# Fitting a nanobody to the helical face of ParE

A patch of valines and leucines bordered by charged side chains poses a double problem: a binder has to cover the greasy surface without stranding the nearby charges away from water. The site here, on the plasmid stabilization system protein ParE from Sphingomonas, is such a patch, mostly helical with a short stretch of strand.

Target sequence: MADLRWANLALADLDAIVRHHQASDPALGVELVERIVAAGAFLAQLPEAGPLTIRGRRKWRVPKTPYLLFYRVAPDHIRVLRVLHGARDLAGRQ

Starting nanobody: QVQLQESGGGLVQAGGSLRLSCAASGNEFSSFFMGWYRQAPGKEREFVAAITIGGTKAYADSVKGRFTISRDNAKNTVYLQMNSLKPEDTAVYYCASFASIYWGQGTQVTVSS

Predicted starting complex, target first:
């Protein structure tokens, strides 16, 4: 069992999701964040579930959303580094 | 370990106001995303309002313009100011942290006509 932690950039990514939906569908913005956090909690229980990428981090597609989690595994926690929309296809450029 | 404690519920007449508070302990208040949900008898829990550490706010359509969420980082507390209350706002209101998926015990709000 690992603790779940979020890098500052990942927290900013979550804020951007809420901000993006603020005028049109604020409940959807919150729902997306809830699904992303639930995916992070799942990964804390099974840290090596996401495949490794080139830079020693792992990625995970958040079910039923267009978002990807990029995270790193440490002995006592996982750290979500970024939350990026899959359509951006710019992995590593953020 | 995170603990969330709601307070400020009660009985109020329609058109009245209440201010709910959610005090957080541990490092939960440093979480980026805090919010309020409510659950009326026989209904599913529904989203009410959320706020990030950066001050971005989101509201359900049913409360927009009547409810205001805010936070006081010095007191590790999130507030929900509820104005122009209606009987359909009657529910148990729960504070939540989205970064660690924890819920408070809830505070009852009852709005009489």
């Amino acid at each position: 069992m690992a603790d779940l932690r979020w890098a500052n950039l990942a927290l900013a990514d979550l804020d951007a999701i809420v901000r993006h939906h603020q005028a049109s569908d604020p409940a959807l913005g919150v729902e997306l964040v809830e699904r992303i956090v639930a995916a992070g909690a799942f990964l804390a229980q099974l840290p090596e579930a996401g495949p490794l990428t080139i830079r020693g981090r792992r990625k995970w597609r958040v079910p039923k959303t267009p978002y990807l989690l990029f995270y790193r595994v440490a002995p006592d926690h996982i750290r979500v580094l970024r939350v990026l929309h899959g359509a951006r296809d710019l992995a590593g450029r953020q | 370990q995170v603990q969330l404690q709601e307070s400020g519920g009660g009985l109020v007449q329609a058109g009245g106001s209440l201010r709910l508070s959610c005090a957080a302990s541990g490092n939960e208040f440093s979480s980026f995303f805090m919010g309020w949900y409510r659950q009326a008898p026989g209904k599913e829990r529904e989203f009410v309002a959320a706020i990030t550490i950066g001050g971005t706010k989101a509201y359900a359509d049913s409360v927009k313009g009547r409810f205001t969420i805010s936070r006081d980082n010095a007191k590790n507390t999130v507030y929900l100011q509820m104005n122009s209350l209606k009987p359909e706002d009657t529910a148990v209101y729960y504070c939540a942290s989205f970064a660690s998926i924890y819920w408070g015990q809830g505070t009852q709000v009852t709005v009489s006509s």

All structures and outcomes here are computed predictions, untested by experiment. Numbering runs sequentially along each chain and follows no antibody scheme. Each trial makes one or more swaps in the reference, the best nanobody so far.

## Trial 1: I101D

The binder's I101, in CDR3, rests against target V37. The I101D variant is predicted to bind about as tightly as the reference, which stays unchanged. Aspartate finds no lasting contact, while binder F98 picks up target V30. The isoleucine may have been contributing little.

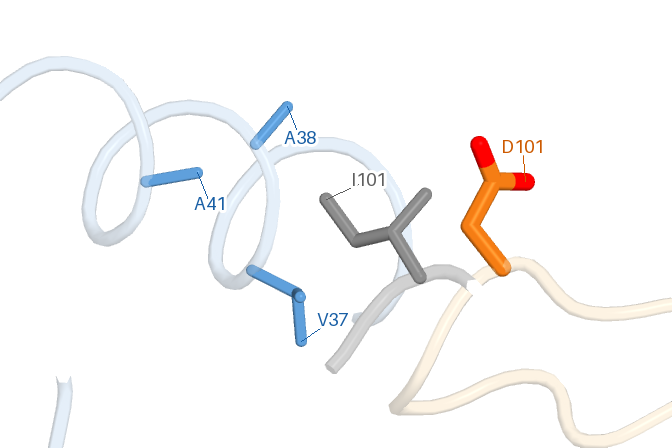
I101D near target V37, A38 and A41, with the old side chain gray, the new one orange and target residues blue. In every panel, a dashed line is a polar contact in that particular model; the text counts only contacts that most of the models share.

## Trial 2: I101L

I101L replaces the same isoleucine on target V37 with its isomer. The swap helps predicted binding and enters the reference. Leucine reaches target E34, V37 and A38, while binder F29, F47 and F98 gain contacts with target L11, P26 and V30, respectively. Branching farther from the backbone probably fits this helix better.

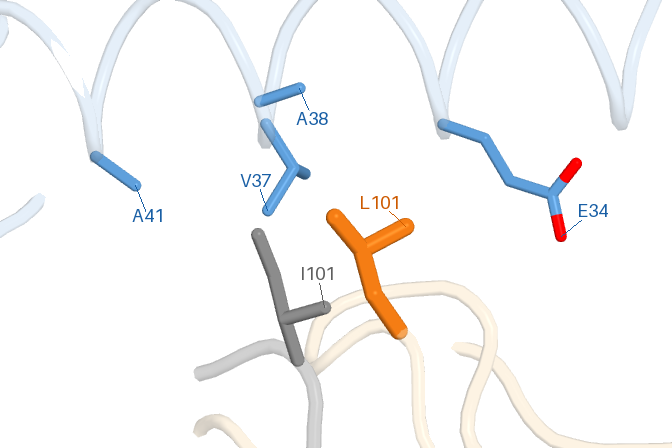
I101L beside target E34, V37, A38 and A41.

## Trial 3: F29L/T52D/L101Y

In CDR1, F29 lies against target W6 and L11. In CDR2, T52 hydrogen-bonds to target D15 and touches V18, while CDR3's L101 covers target E34, V37 and A38. With F29L/T52D/L101Y, the binder is expected to hold ParE far less firmly. No reliable pose emerges. Repulsion between the new aspartate and target D15 is plausible, but no swap is isolated.

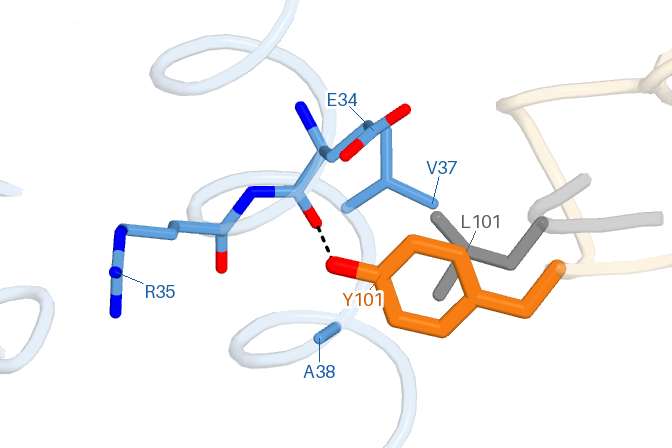
L101Y beside target E34, R35, V37 and A38.

## Trial 4: F33R

The ring of F33, in CDR1, sits on target V18, V30 and V33. Set against the reference, F33R is a far weaker predicted binder. The nanobody cannot be placed with confidence, probably because valines offer nothing to offset burying arginine's charge.

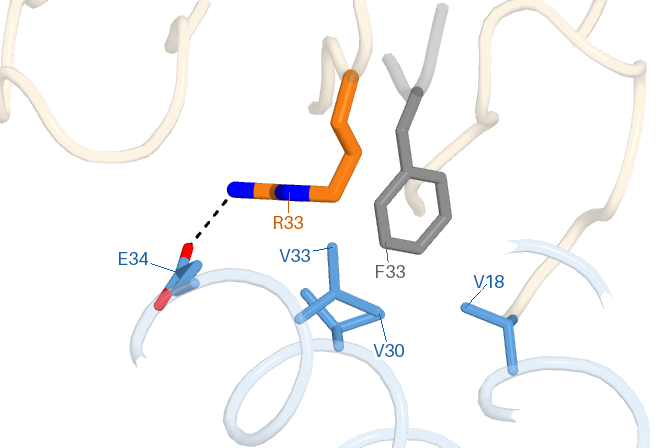
F33R among target V18, V30, V33 and E34.

## Trial 5: G54L

G54, in CDR2, only grazes target D15. The G54L variant binds more tightly in the model and becomes the reference. Leucine now lies against D15. Even a charged residue has carbon to pack against, and the larger side chain probably fills space that glycine leaves open.

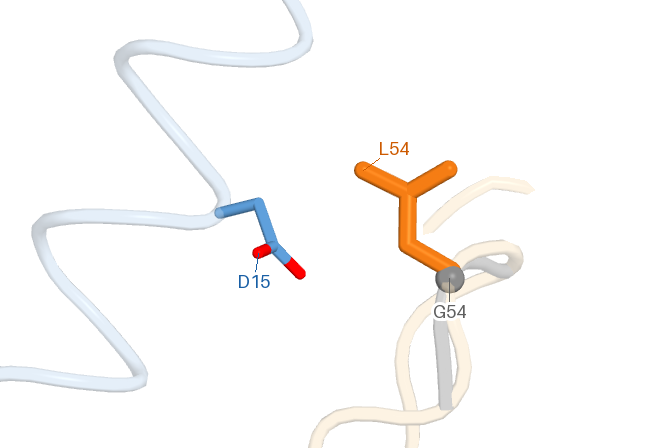
G54L beside target D15.

## Trial 6: F98L

F98, in CDR3, leans on target V30 and E34. F98L hurts predicted binding, so phenylalanine stays. Leucine merely brushes target V30, E34 and V37, and binder F32 loses target L14. The smaller side chain seems unable to match the ring's reach.

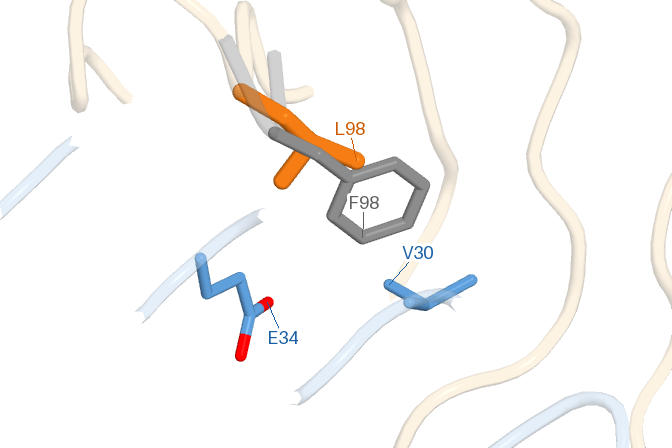
F98L beside target V30 and E34.

## Trial 7: T56V

T56, in CDR2, hydrogen-bonds to target D15 and R19 and nestles against V18 and R19. With T56V, the modelled hold on ParE is far less firm. Valine touches the same residues but makes neither hydrogen bond. Since the swap essentially trades a hydroxyl for a methyl, those bonds are the likely loss.

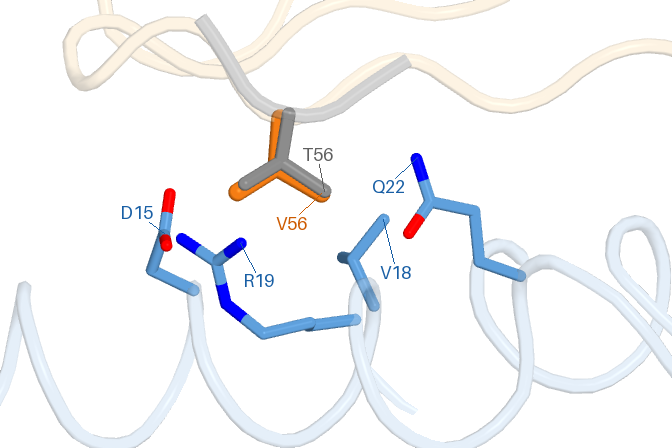
T56V with target D15, V18, R19 and Q22.

## Trial 8: F32L/A58I/Y59D

F32, in CDR1, covers target L11 and L14. In CDR2, A58 skims target V18 and P26, and Y59 just reaches that proline. F32L/A58I/Y59D is predicted to be a far weaker binder than the reference. Without a dependable pose, lost ring packing, crowding and added charge all remain possible causes.

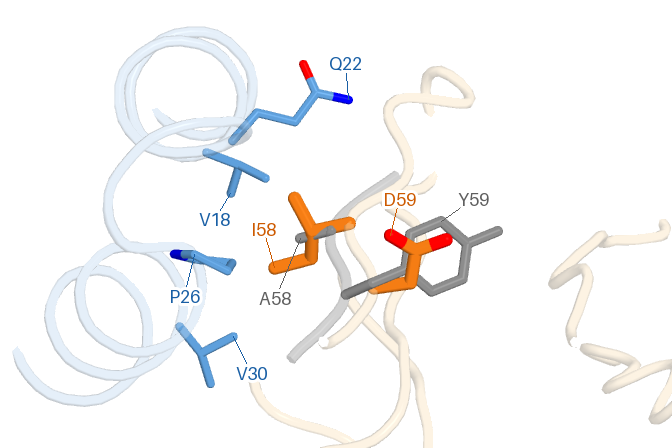
A58I and Y59D with target V18, Q22, P26 and V30.

## Trial 9: E28S/F29D/S31T

Of these CDR1 residues, only F29 steadily touches the target, at W6 and L11. The E28S/F29D/S31T variant is computed to bind far more tightly and becomes the reference. D29 lies against target R5 and W6 and hydrogen-bonds to the W6 backbone, and binder F32 also gains W6. The binder's S28 and T31 make no lasting contact. Anchoring the loop to the target's strand may explain the gain, though no single swap can take the credit.

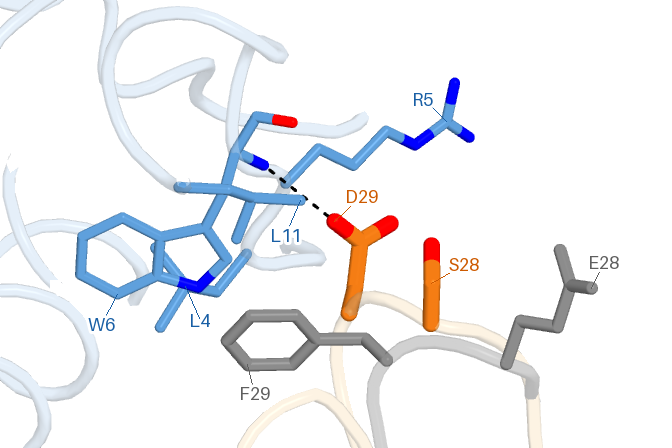
F29D and E28S with target L4, R5, W6 and L11.

## Trial 10: L54T

The binder's L54 rests on target D15. L54T hurts predicted binding, so leucine stays. Threonine hydrogen-bonds to D15, but binder D29 loses target R5 and binder F32 loses target W6. A new hydrogen bond has to compete with water, and this one apparently does not repay the lost packing.

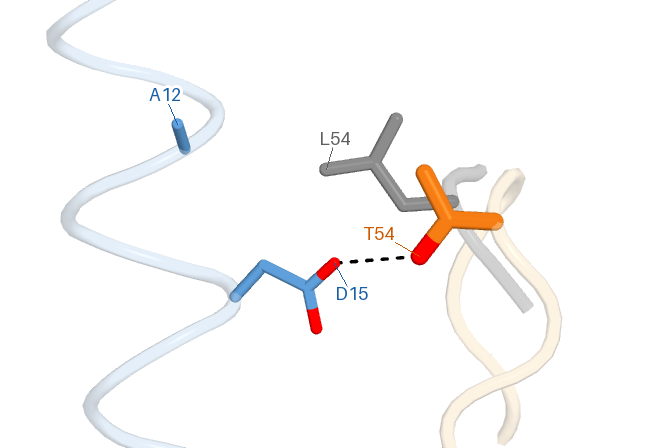
L54T beside target A12 and D15.

## Trial 11: F33G

F33G removes the binder's ring from target V18, V30 and V33. With this swap, the nanobody is expected to hold ParE far less firmly. Glycine has no steady partner. Binder F32 and F98 both pick up target V33, while binder D29 loses its grip on the strand. The ring probably both fills the valine patch and helps position its neighbors.

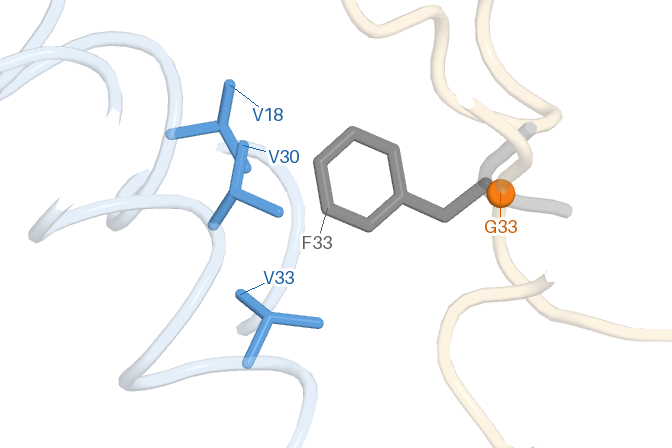
F33G among target V18, V30 and V33.

## Trial 12: D29N/L54S/T56V

The binder's D29 holds target R5 and W6, its L54 covers target D15, and its T56 bonds to target D15 and R19. Against the reference, D29N/L54S/T56V is a far weaker predicted binder. Asparagine keeps the W6 backbone bond but loses R5, serine bonds to D15, and valine again lacks threonine's hydrogen bonds. Given trial 7, T56V could account for much of the drop.

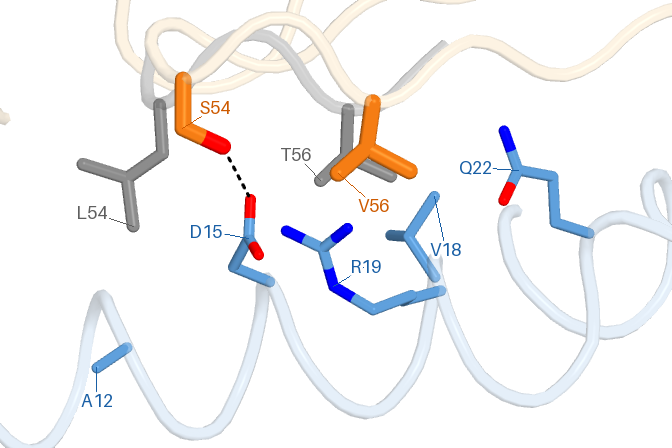
T56V and L54S with target A12, D15, V18, R19 and Q22.

## Trial 13: Y59F

The binder's Y59 makes glancing contact with target P26. The Y59F variant is predicted to bind about as tightly as the reference and is not carried forward. Phenylalanine touches P26 just as lightly, suggesting that the hydroxyl matters little here.

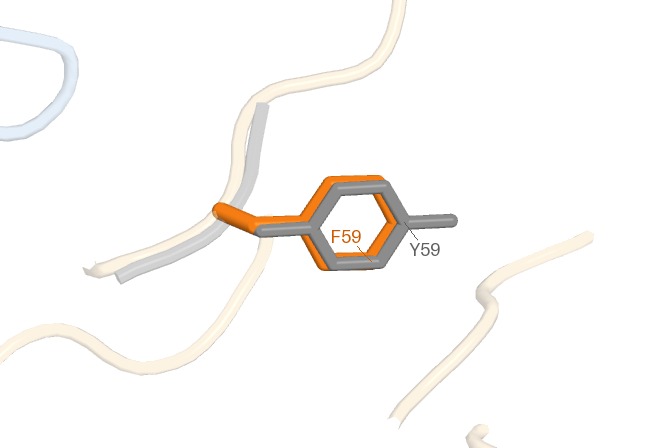
Y59F, with no target residue close enough to draw.

## Trial 14: L54M/F98Y/L101V

Binder L54 meets target D15, while binder F98 and L101 together span target V30, E34, V37 and A38. L54M/F98Y/L101V badly hurts predicted binding. Methionine touches target A12 and D15, and tyrosine keeps the old ring's partners, but valine loses steady contact and binder F32 leaves target W6. Shortening residue 101 is a plausible cause, though it is not tested alone.

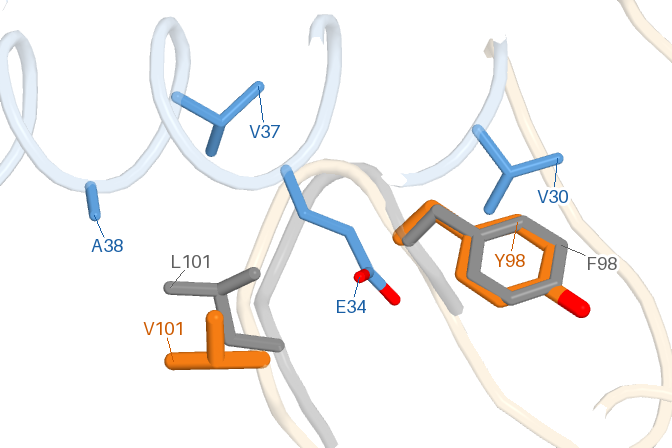
F98Y and L101V with target V30, E34, V37 and A38.

## Trial 15: K57P

K57, in CDR2, hydrogen-bonds through its backbone to target Q22. With K57P, the binder holds ParE less firmly in the model. That bond survives and binder T56 gains contact with Q22, but binder D29 loses its bond to target W6. The local contacts do not explain the drop, although proline's rigidity might shift how the nanobody sits.

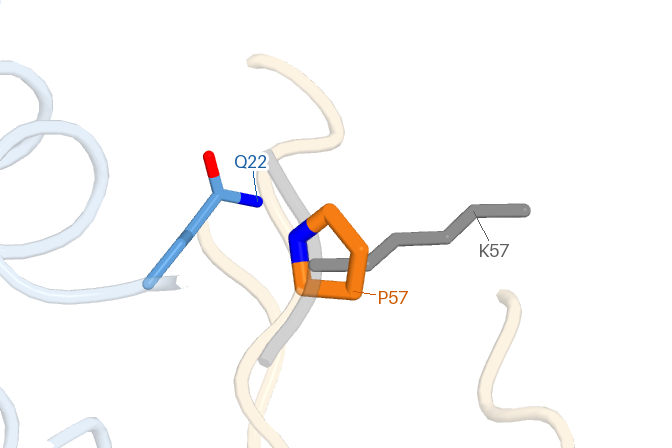
K57P beside target Q22.

## Trial 16: T52K/F98L/A99E

Binder T52 bonds to target D15. In CDR3, F98 covers target V30 and E34, and A99 grazes target V37. T52K/F98L/A99E is a far weaker predicted binder than the reference. No trustworthy pose results. F98L is already unfavorable alone, and putting long, charged side chains in place of small ones may add to the cost.

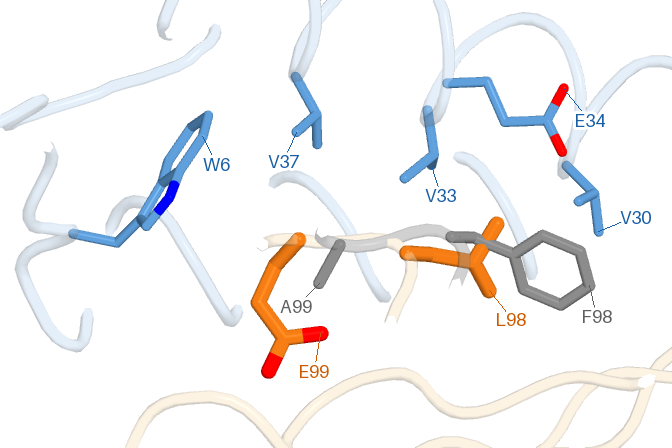
F98L and A99E with target W6, V30, V33, E34 and V37.

## The final design: E28S/F29D/S31T/G54L/I101L

The best design comes from trial 9 and carries the swaps from trials 2 and 5 as well. It is predicted to bind far better than the starting nanobody, with a confidently modelled interface.

Final sequence: QVQLQESGGGLVQAGGSLRLSCAASGNSDSTFFMGWYRQAPGKEREFVAAITILGTKAYADSVKGRFTISRDNAKNTVYLQMNSLKPEDTAVYYCASFASLYWGQGTQVTVSS

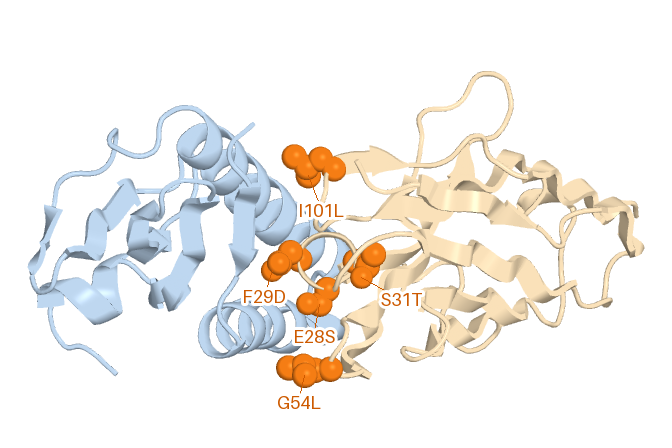
The final complex, with the target pale blue, the binder pale orange and side chains that differ from the start as orange spheres.

## What ParE wants from a binder

The predictions favor aromatic rings over the hydrophobic center. The binder's F33 on the valines has the strongest support, followed by F98. Its F32 and framework F47 extend the cover, and framework Y37 bonds to target E34, though none of these three is tested alone. Leucine is the preferred residue among those tried at binder positions 54 and 101.

At the polar rim, the predictions favor keeping the binder's T56 hydroxyl on target D15 and R19, with binder T52 also bonding to D15. They also favor the CDR1 combination of S28, D29 and T31, in which aspartate reaches the backbone of the target's strand.

The predicted changes to avoid in the binder are a charge or a hole at 33, a smaller side chain at 98, loss of the hydroxyl at 56, proline at 57, and trading leucine's packing for a hydrogen bond at 54.